Q: One arginine on a target loop is surrounded by binder residues. What are the two proteins?

A: The target is the gamma-butyrobetaine hydroxylase-like N-terminal domain-containing protein of a Planctomycetota bacterium, and its partner is a 69-residue minibinder. Every structure and binding outcome here is computed, not measured.

Q: Take these as the sequences.

Target: MIEPVRMTQPSPELLLLTWKDGMESLHRGCELRRKCPCAGCIDEFTGAPILDPSTVPDDIQIRKIEVVGRYALRFLFSDGHDTGLFTFKFLRELAVKAQGQD

Starting binder: GELRRPNVPDSPEVERMEEFMIRLRRLVYPFKEGLRRLGLSEEEVERRVEGFRRMLDEMTDEMYRRLAQ

Computed backbone of the complex, before any changes:
Amino acid sequence: MIEPVRMTQPSPELLLLTWKDGMESLHRGCELRRKCPCAGCIDEFTGAPILDPSTVPDDIQIRKIEVVGRYALRFLFSDGHDTGLFTFKFLRELAVKAQGQD
Amino acid sequence: GELRRPNVPDSPEVERMEEFMIRLRRLVYPFKEGLRRLGLSEEEVERRVEGFRRMLDEMTDEMYRRLAQ
Repeated sequence: MIEPVRMTQPSPELLLLTWKDGMESLHRGCELRRKCPCAGCIDEFTGAPILDPSTVPDDIQIRKIEVVGRYALRFLFSDGHDTGLFTFKFLRELAVKAQGQD
Repeated sequence: GELRRPNVPDSPEVERMEEFMIRLRRLVYPFKEGLRRLGLSEEEVERRVEGFRRMLDEMTDEMYRRLAQ
């Protein structure tokens, strides 16, 4: 099972994950917020965006991070949004997409 | 920091239970919205949402404890 083993914030706008296989991924708060998978941001049935990503400032902060089970993170963003469940699978997919496109 | 992992095997049963809990946690958004539509203050909404999350965390912990045996 691929999962993070370390989590830090280099700044309030950034999340750094170290994965069990040694990969590191840097995630911007605005990227995470714009891709929030909660039912207020993504239509549950169609997968279509409900959230207008232009409403998310580029410098939005991650104010709180909670680990959920062994499978996810929950964030409190500086806009007050806190309903997203970001699974480690989802975060890894974002990381691979961002880094593996040479 | 370092992330602690529950001492539970990687198995299809564990994965299916985790998928179930992920689906349950999607209820947080409509629960929160329902409380707002009832006219509760933001403070009361946050307090009740926190209680709901704590209940889900307790269920998750119980599931892991049982599967670790």

How do they meet?

A: That arginine is the target's Arg70. It forms salt bridges with the binder's Asp10 and Glu18 and touches Pro6 and Tyr64. The binder's opening loop runs along the target's Val5 and Met7, while its two helices cover Tyr71 and the stretch from Asp82 to Leu85. Each round tests a swap against the baseline, the best design so far.

Q: Would G1I make the binder worse or better at binding?

A: Worse, by prediction. Glycine and isoleucine at the tip of the opening loop make the same backbone hydrogen bond with the target's Met7, so the contacts don't explain the drop. The starting design remains the baseline.

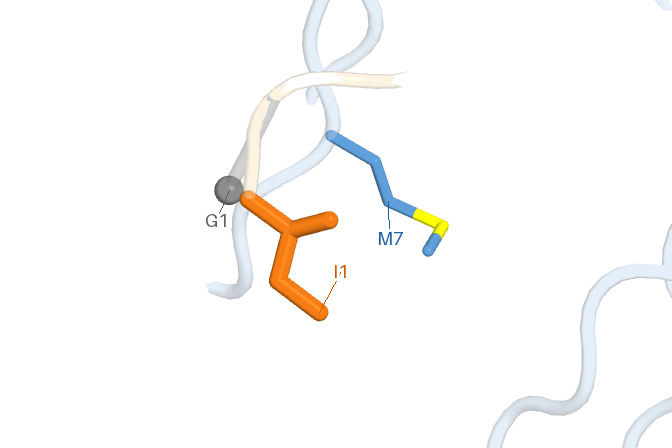
G1I beside the target's Met7, with the old side chain gray, the new one orange and target residues blue. The close-ups each come from a single predicted structure, whose polar contacts are dashed; some don't hold up in repeat predictions, and the text doesn't count them.

Q: Does G1S retain, exceed or fall short of the baseline's binding?

A: It is predicted to retain it. Serine keeps the same backbone bond to the target's Met7. This position may accept a small side chain more readily than a bulky, branched one. Gly1 stays.

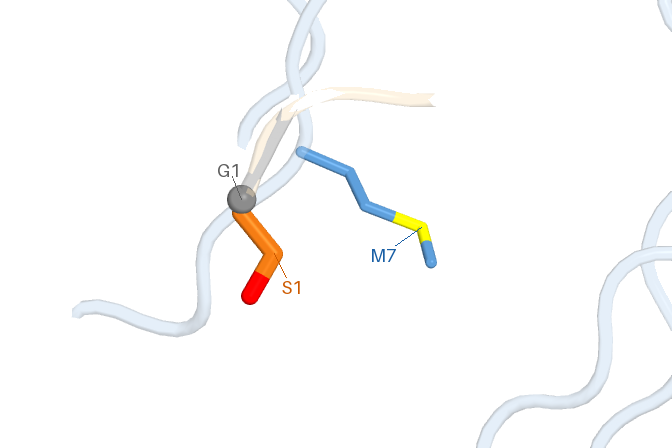
G1S beside the target's Met7.

Q: Does R53P render the binder less effective?

A: Yes, far less effective in the prediction. In the second helix, Arg53 lies against the target's Arg74 and holds Asp82 by a salt bridge and a hydrogen bond to its backbone. With proline, no reliable bound arrangement emerges. Proline cannot supply those bonds and probably disrupts the helix too, so it is dropped.

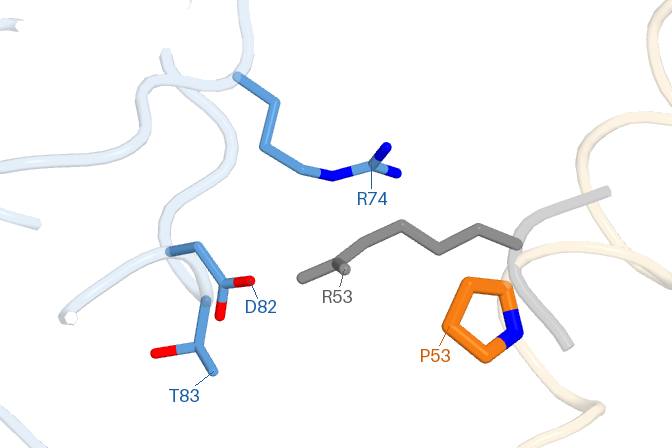
R53P with the target's Arg74, Asp82 and Thr83.

Q: What does V8I do to the strength of the complex?

A: Nothing notable is predicted. This loop residue bonds to the target's Arg70 through its backbone, which valine and isoleucine do alike. Val8 stays.

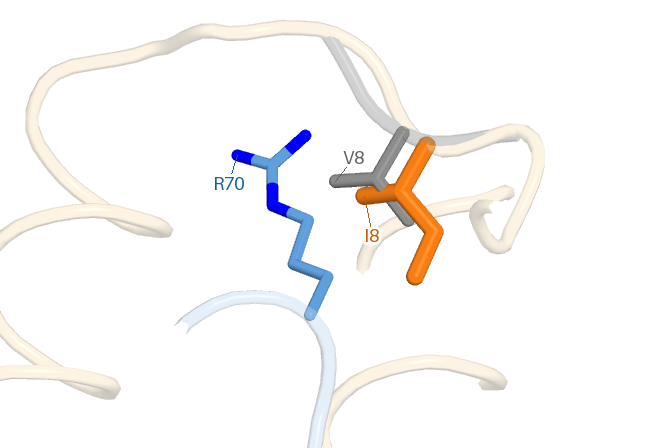
V8I beside the target's Arg70.

Q: Would R25M help or hurt the interaction?

A: Neither, really, as modelled. Arg25, in the first helix, rests against the target's Val68 and Leu85 and hydrogen-bonds to Tyr71. Methionine keeps only Leu85. Meanwhile the binder's Val8 settles against the target's Arg70 and its Asp57 pairs with the target's Arg74, which may offset the losses. Arg25 stays.

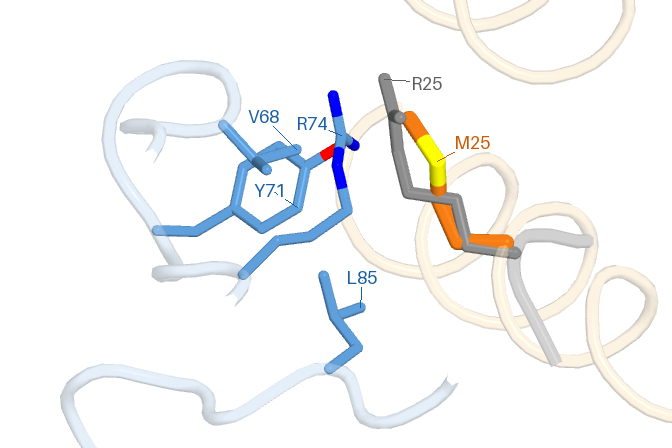
R25M with the target's Val68, Tyr71, Arg74 and Leu85.

Q: Does Y29H strengthen or weaken the complex?

A: It is predicted to weaken it, so Tyr29 stays in the first helix. Both rings touch the target's Ala39, Gly40 and Thr83, leaving the cause unclear. Perhaps the smaller, more polar histidine covers this patch less well.

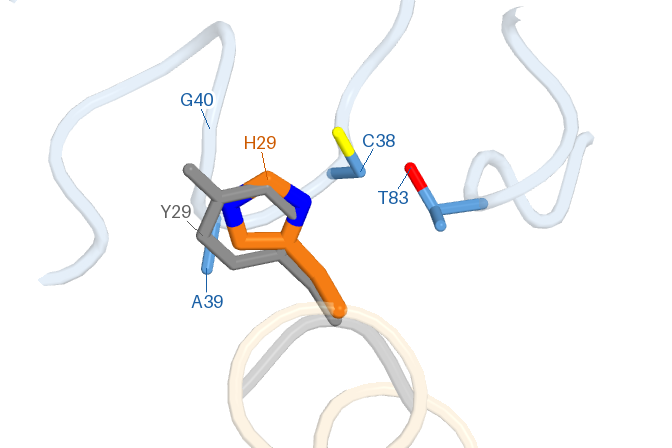
Y29H with the target's Ala39, Gly40 and Thr83.

Q: Hypothetically, would L3F make binding worse or better?

A: Neither, by prediction. Leu3, in the opening loop, nestles against the target's Pro4, Val5 and Met7 and shares a backbone hydrogen bond with Val5. Phenylalanine also reaches Arg6, Val67, Leu73 and Phe88 but loses that bond, possibly an even trade. Leu3 stays.

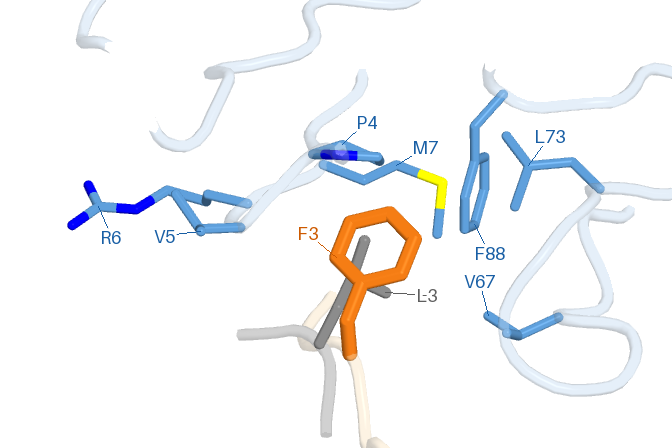
L3F with the target's Pro4, Val5, Met7, Val67, Leu73 and Phe88.

Q: Does L3I match, exceed or fall short of the baseline?

A: It matches it in computed binding. Isoleucine preserves leucine's contacts, including the backbone bond, and adds the target's Arg6 and Val67. Touching more residues brings no evident benefit here, and the swap is not kept.

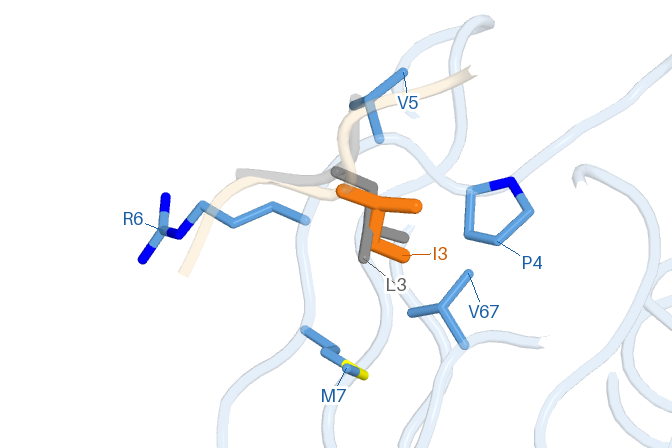
L3I with the target's Pro4, Val5, Arg6, Met7 and Val67.

Q: Does R26G make the binder less effective?

A: No, it is predicted to be about equally effective. Arg26 reaches from the first helix to hydrogen-bond with the backbone of the target's Pro37, whereas glycine makes no lasting contact. That bond seems to contribute little, though the baseline keeps Arg26.

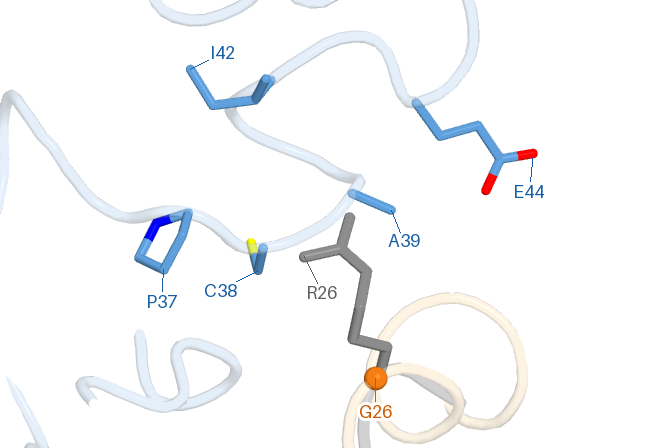
R26G with the target's Pro37, Cys38, Ala39, Ile42 and Glu44.

Q: How does D57N affect the strength of the complex?

A: It strengthens it in the prediction. Asp57, in the second helix, has no consistent partner, while asparagine hydrogen-bonds to the target's Glu66. A neutral amide can donate a bond to a carboxylate that aspartate would repel, which plausibly explains the gain. Asn57 enters the baseline.

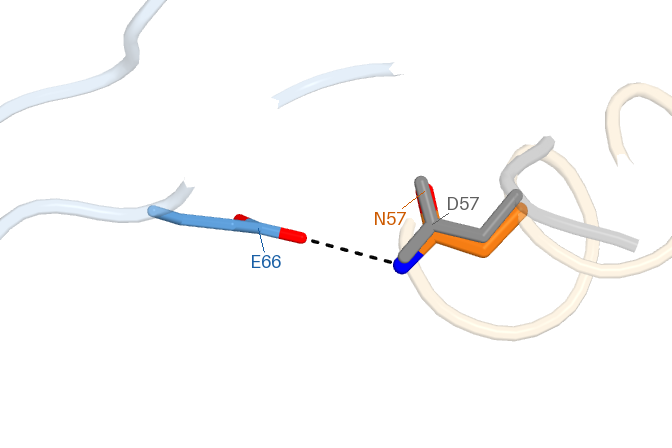
D57N beside the target's Glu66.

Q: Would T60E help or hurt?

A: It is predicted to help. Thr60, about a turn further along that helix, only grazes the target's Gly69 and Tyr71. The longer glutamate lies against Tyr71 and hydrogen-bonds to it. That apparently outweighs two losses in this model: the bond from the binder's Asn57 to the target's Glu66, and the contact of the binder's Tyr64 with the target's Gly69. The baseline now carries D57N/T60E.

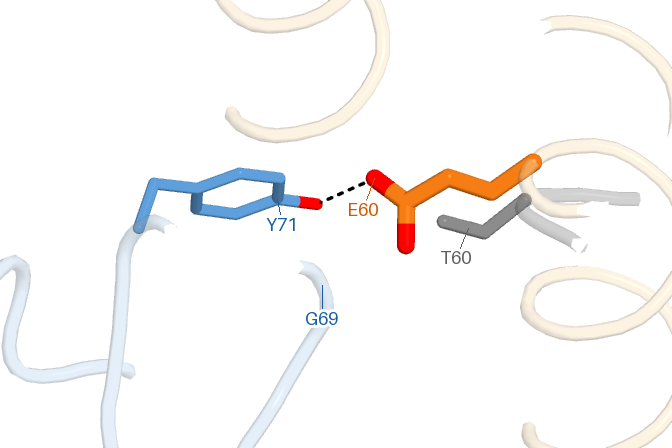
T60E with the target's Gly69 and Tyr71.

Q: Does R53W strengthen or weaken the complex?

A: It strengthens it, as modelled. Tryptophan gives up arginine's salt bridge with the target's Asp82 but still bonds to that residue's backbone. It keeps touching Arg74, now without a like charge, and spreads over Thr83, Gly84 and Leu85. Broader coverage and less repulsion are likely reasons.

Nearby, the binder's Val28 and Lys32 meet the target's Thr83, and Lys32 bonds to the backbone of Gly80. The binder's Ile22 loses touch with the target's Thr87, and its Glu46 no longer sits close to the like-charged Asp82. Trp53 joins the baseline.

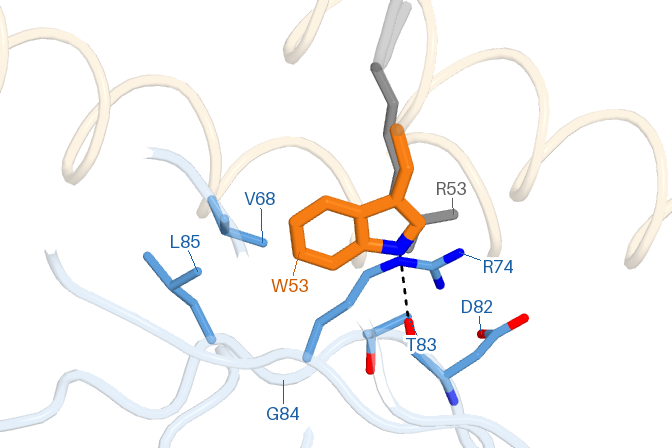
R53W with the target's Arg74, Asp82, Thr83, Gly84 and Leu85.

Q: Would W53Y make binding worse or better?

A: Worse than with tryptophan, by prediction. Tyrosine keeps the contact with the target's Arg74 and the bond to the Asp82 backbone, but loses Thr83, Gly84 and Leu85. This suggests that the breadth of the double ring matters, beyond being aromatic and uncharged. Trp53 stays.

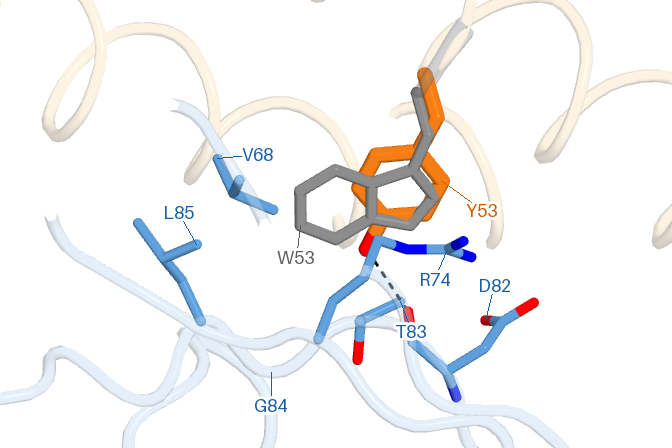
W53Y with the target's Arg74, Asp82, Thr83, Gly84 and Leu85.

Q: Does E33M retain, exceed or fall short of the baseline's binding?

A: It is expected to retain it. Neither glutamate nor methionine at this first-helix position engages the target consistently, so removing the charge seems immaterial. Glu33 stays.

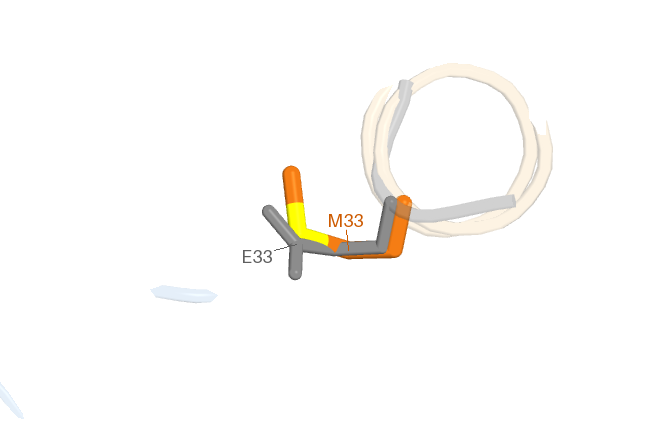
E33M, with no target residue close enough to be drawn.

Q: Does M17F leave the binder less effective?

A: No, about equally effective in the prediction. Neither side chain at this spot in the first helix holds a target contact. The binder's Glu60 gains a hydrogen bond to the backbone of the target's Gly69, without apparent benefit. Met17 stays.

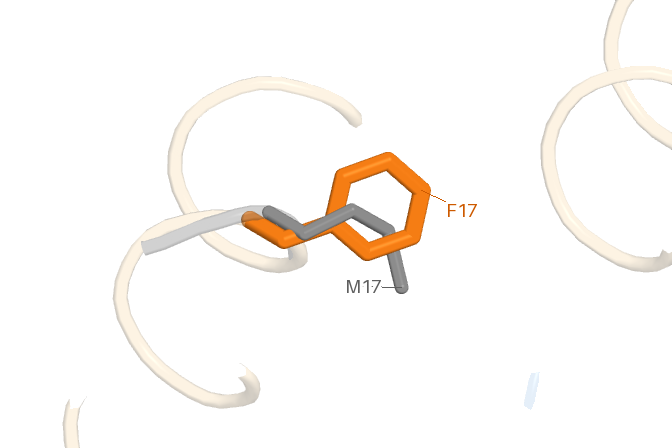
M17F, with no target residue near enough to be shown.

Q: What does L3Y do to the strength of the complex?

A: Nothing notable, as computed. Tyrosine keeps leucine's contacts and backbone bond, adds the target's Glu3, Val67 and Phe88, and hydrogen-bonds to the backbone of Arg70. The contacts don't explain why this yields no gain. Leu3 stays.

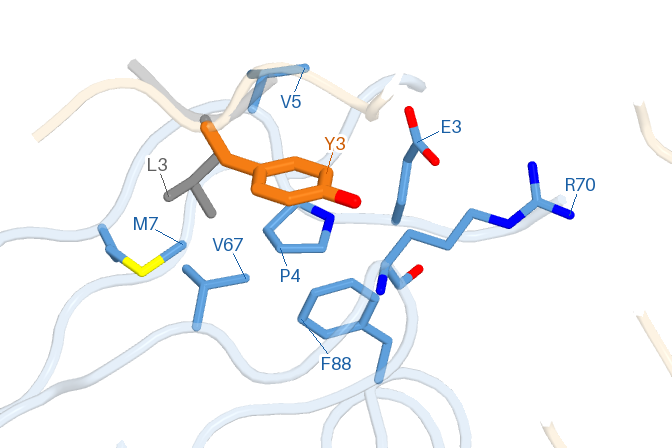
L3Y with the target's Glu3, Pro4, Val5, Met7, Val67, Arg70 and Phe88.

Q: Would E50R help or hurt the interaction?

A: It is predicted to hurt. Glu50, in the second helix, forms salt bridges with the target's Lys64 and Arg74, despite lying near the acidic Asp82. Arginine finds no stable partner, probably because those two positive neighbors repel it. Glu50 stays.

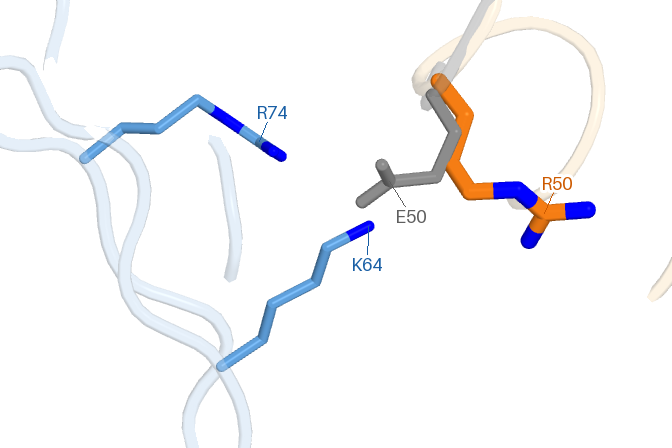
E50R with the target's Lys64 and Arg74.

Q: Which design comes out best overall?

A: The one carrying R53W/D57N/T60E, all in the second helix. It is predicted to bind far better than the start, with a confidently modelled interface. In that model, the binder's Asn57 again bonds to the target's Glu66, and its Tyr64 again touches the target's Gly69.

Final binder: GELRRPNVPDSPEVERMEEFMIRLRRLVYPFKEGLRRLGLSEEEVERRVEGFWRMLNEMEDEMYRRLAQ

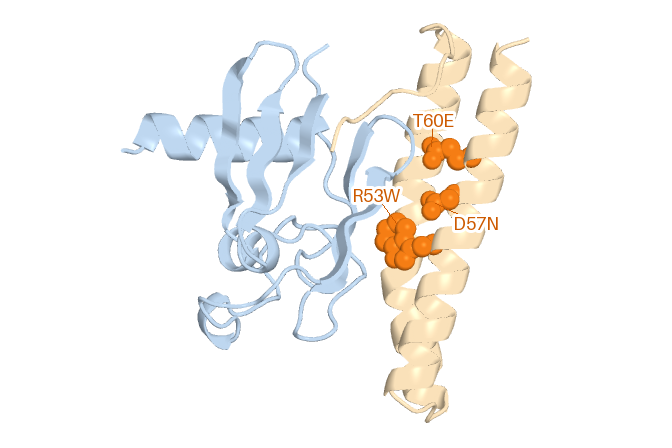
The whole final complex, with the target pale blue, the binder pale orange and side chains that differ from the start as orange spheres.

Q: What does this target want from a binder?

A: The predictions favor a second helix fitted closely to its neighbors. Position 53 prefers tryptophan, broad enough to span the target's Arg74 and Thr83 through Leu85. Position 57 suits a neutral hydrogen-bond donor facing the target's Glu66, position 60 a glutamate that reaches its Tyr71, and position 50 an acid between its Lys64 and Arg74. In the first helix, tyrosine is favored over histidine at 29.

The binder's Asp10, Glu18 and Tyr64 hold the target's Arg70 in both the starting and final models, though no swap tests them. The opening loop contributes backbone bonds and accepts several large side chains at position 3 without predicted gain. The swaps at 8, 17, 25, 26 and 33 likewise change little.

The predictions argue against proline at 53 above all, and also against shrinking that tryptophan to tyrosine, putting arginine at 50 or placing a bulky isoleucine at position 1.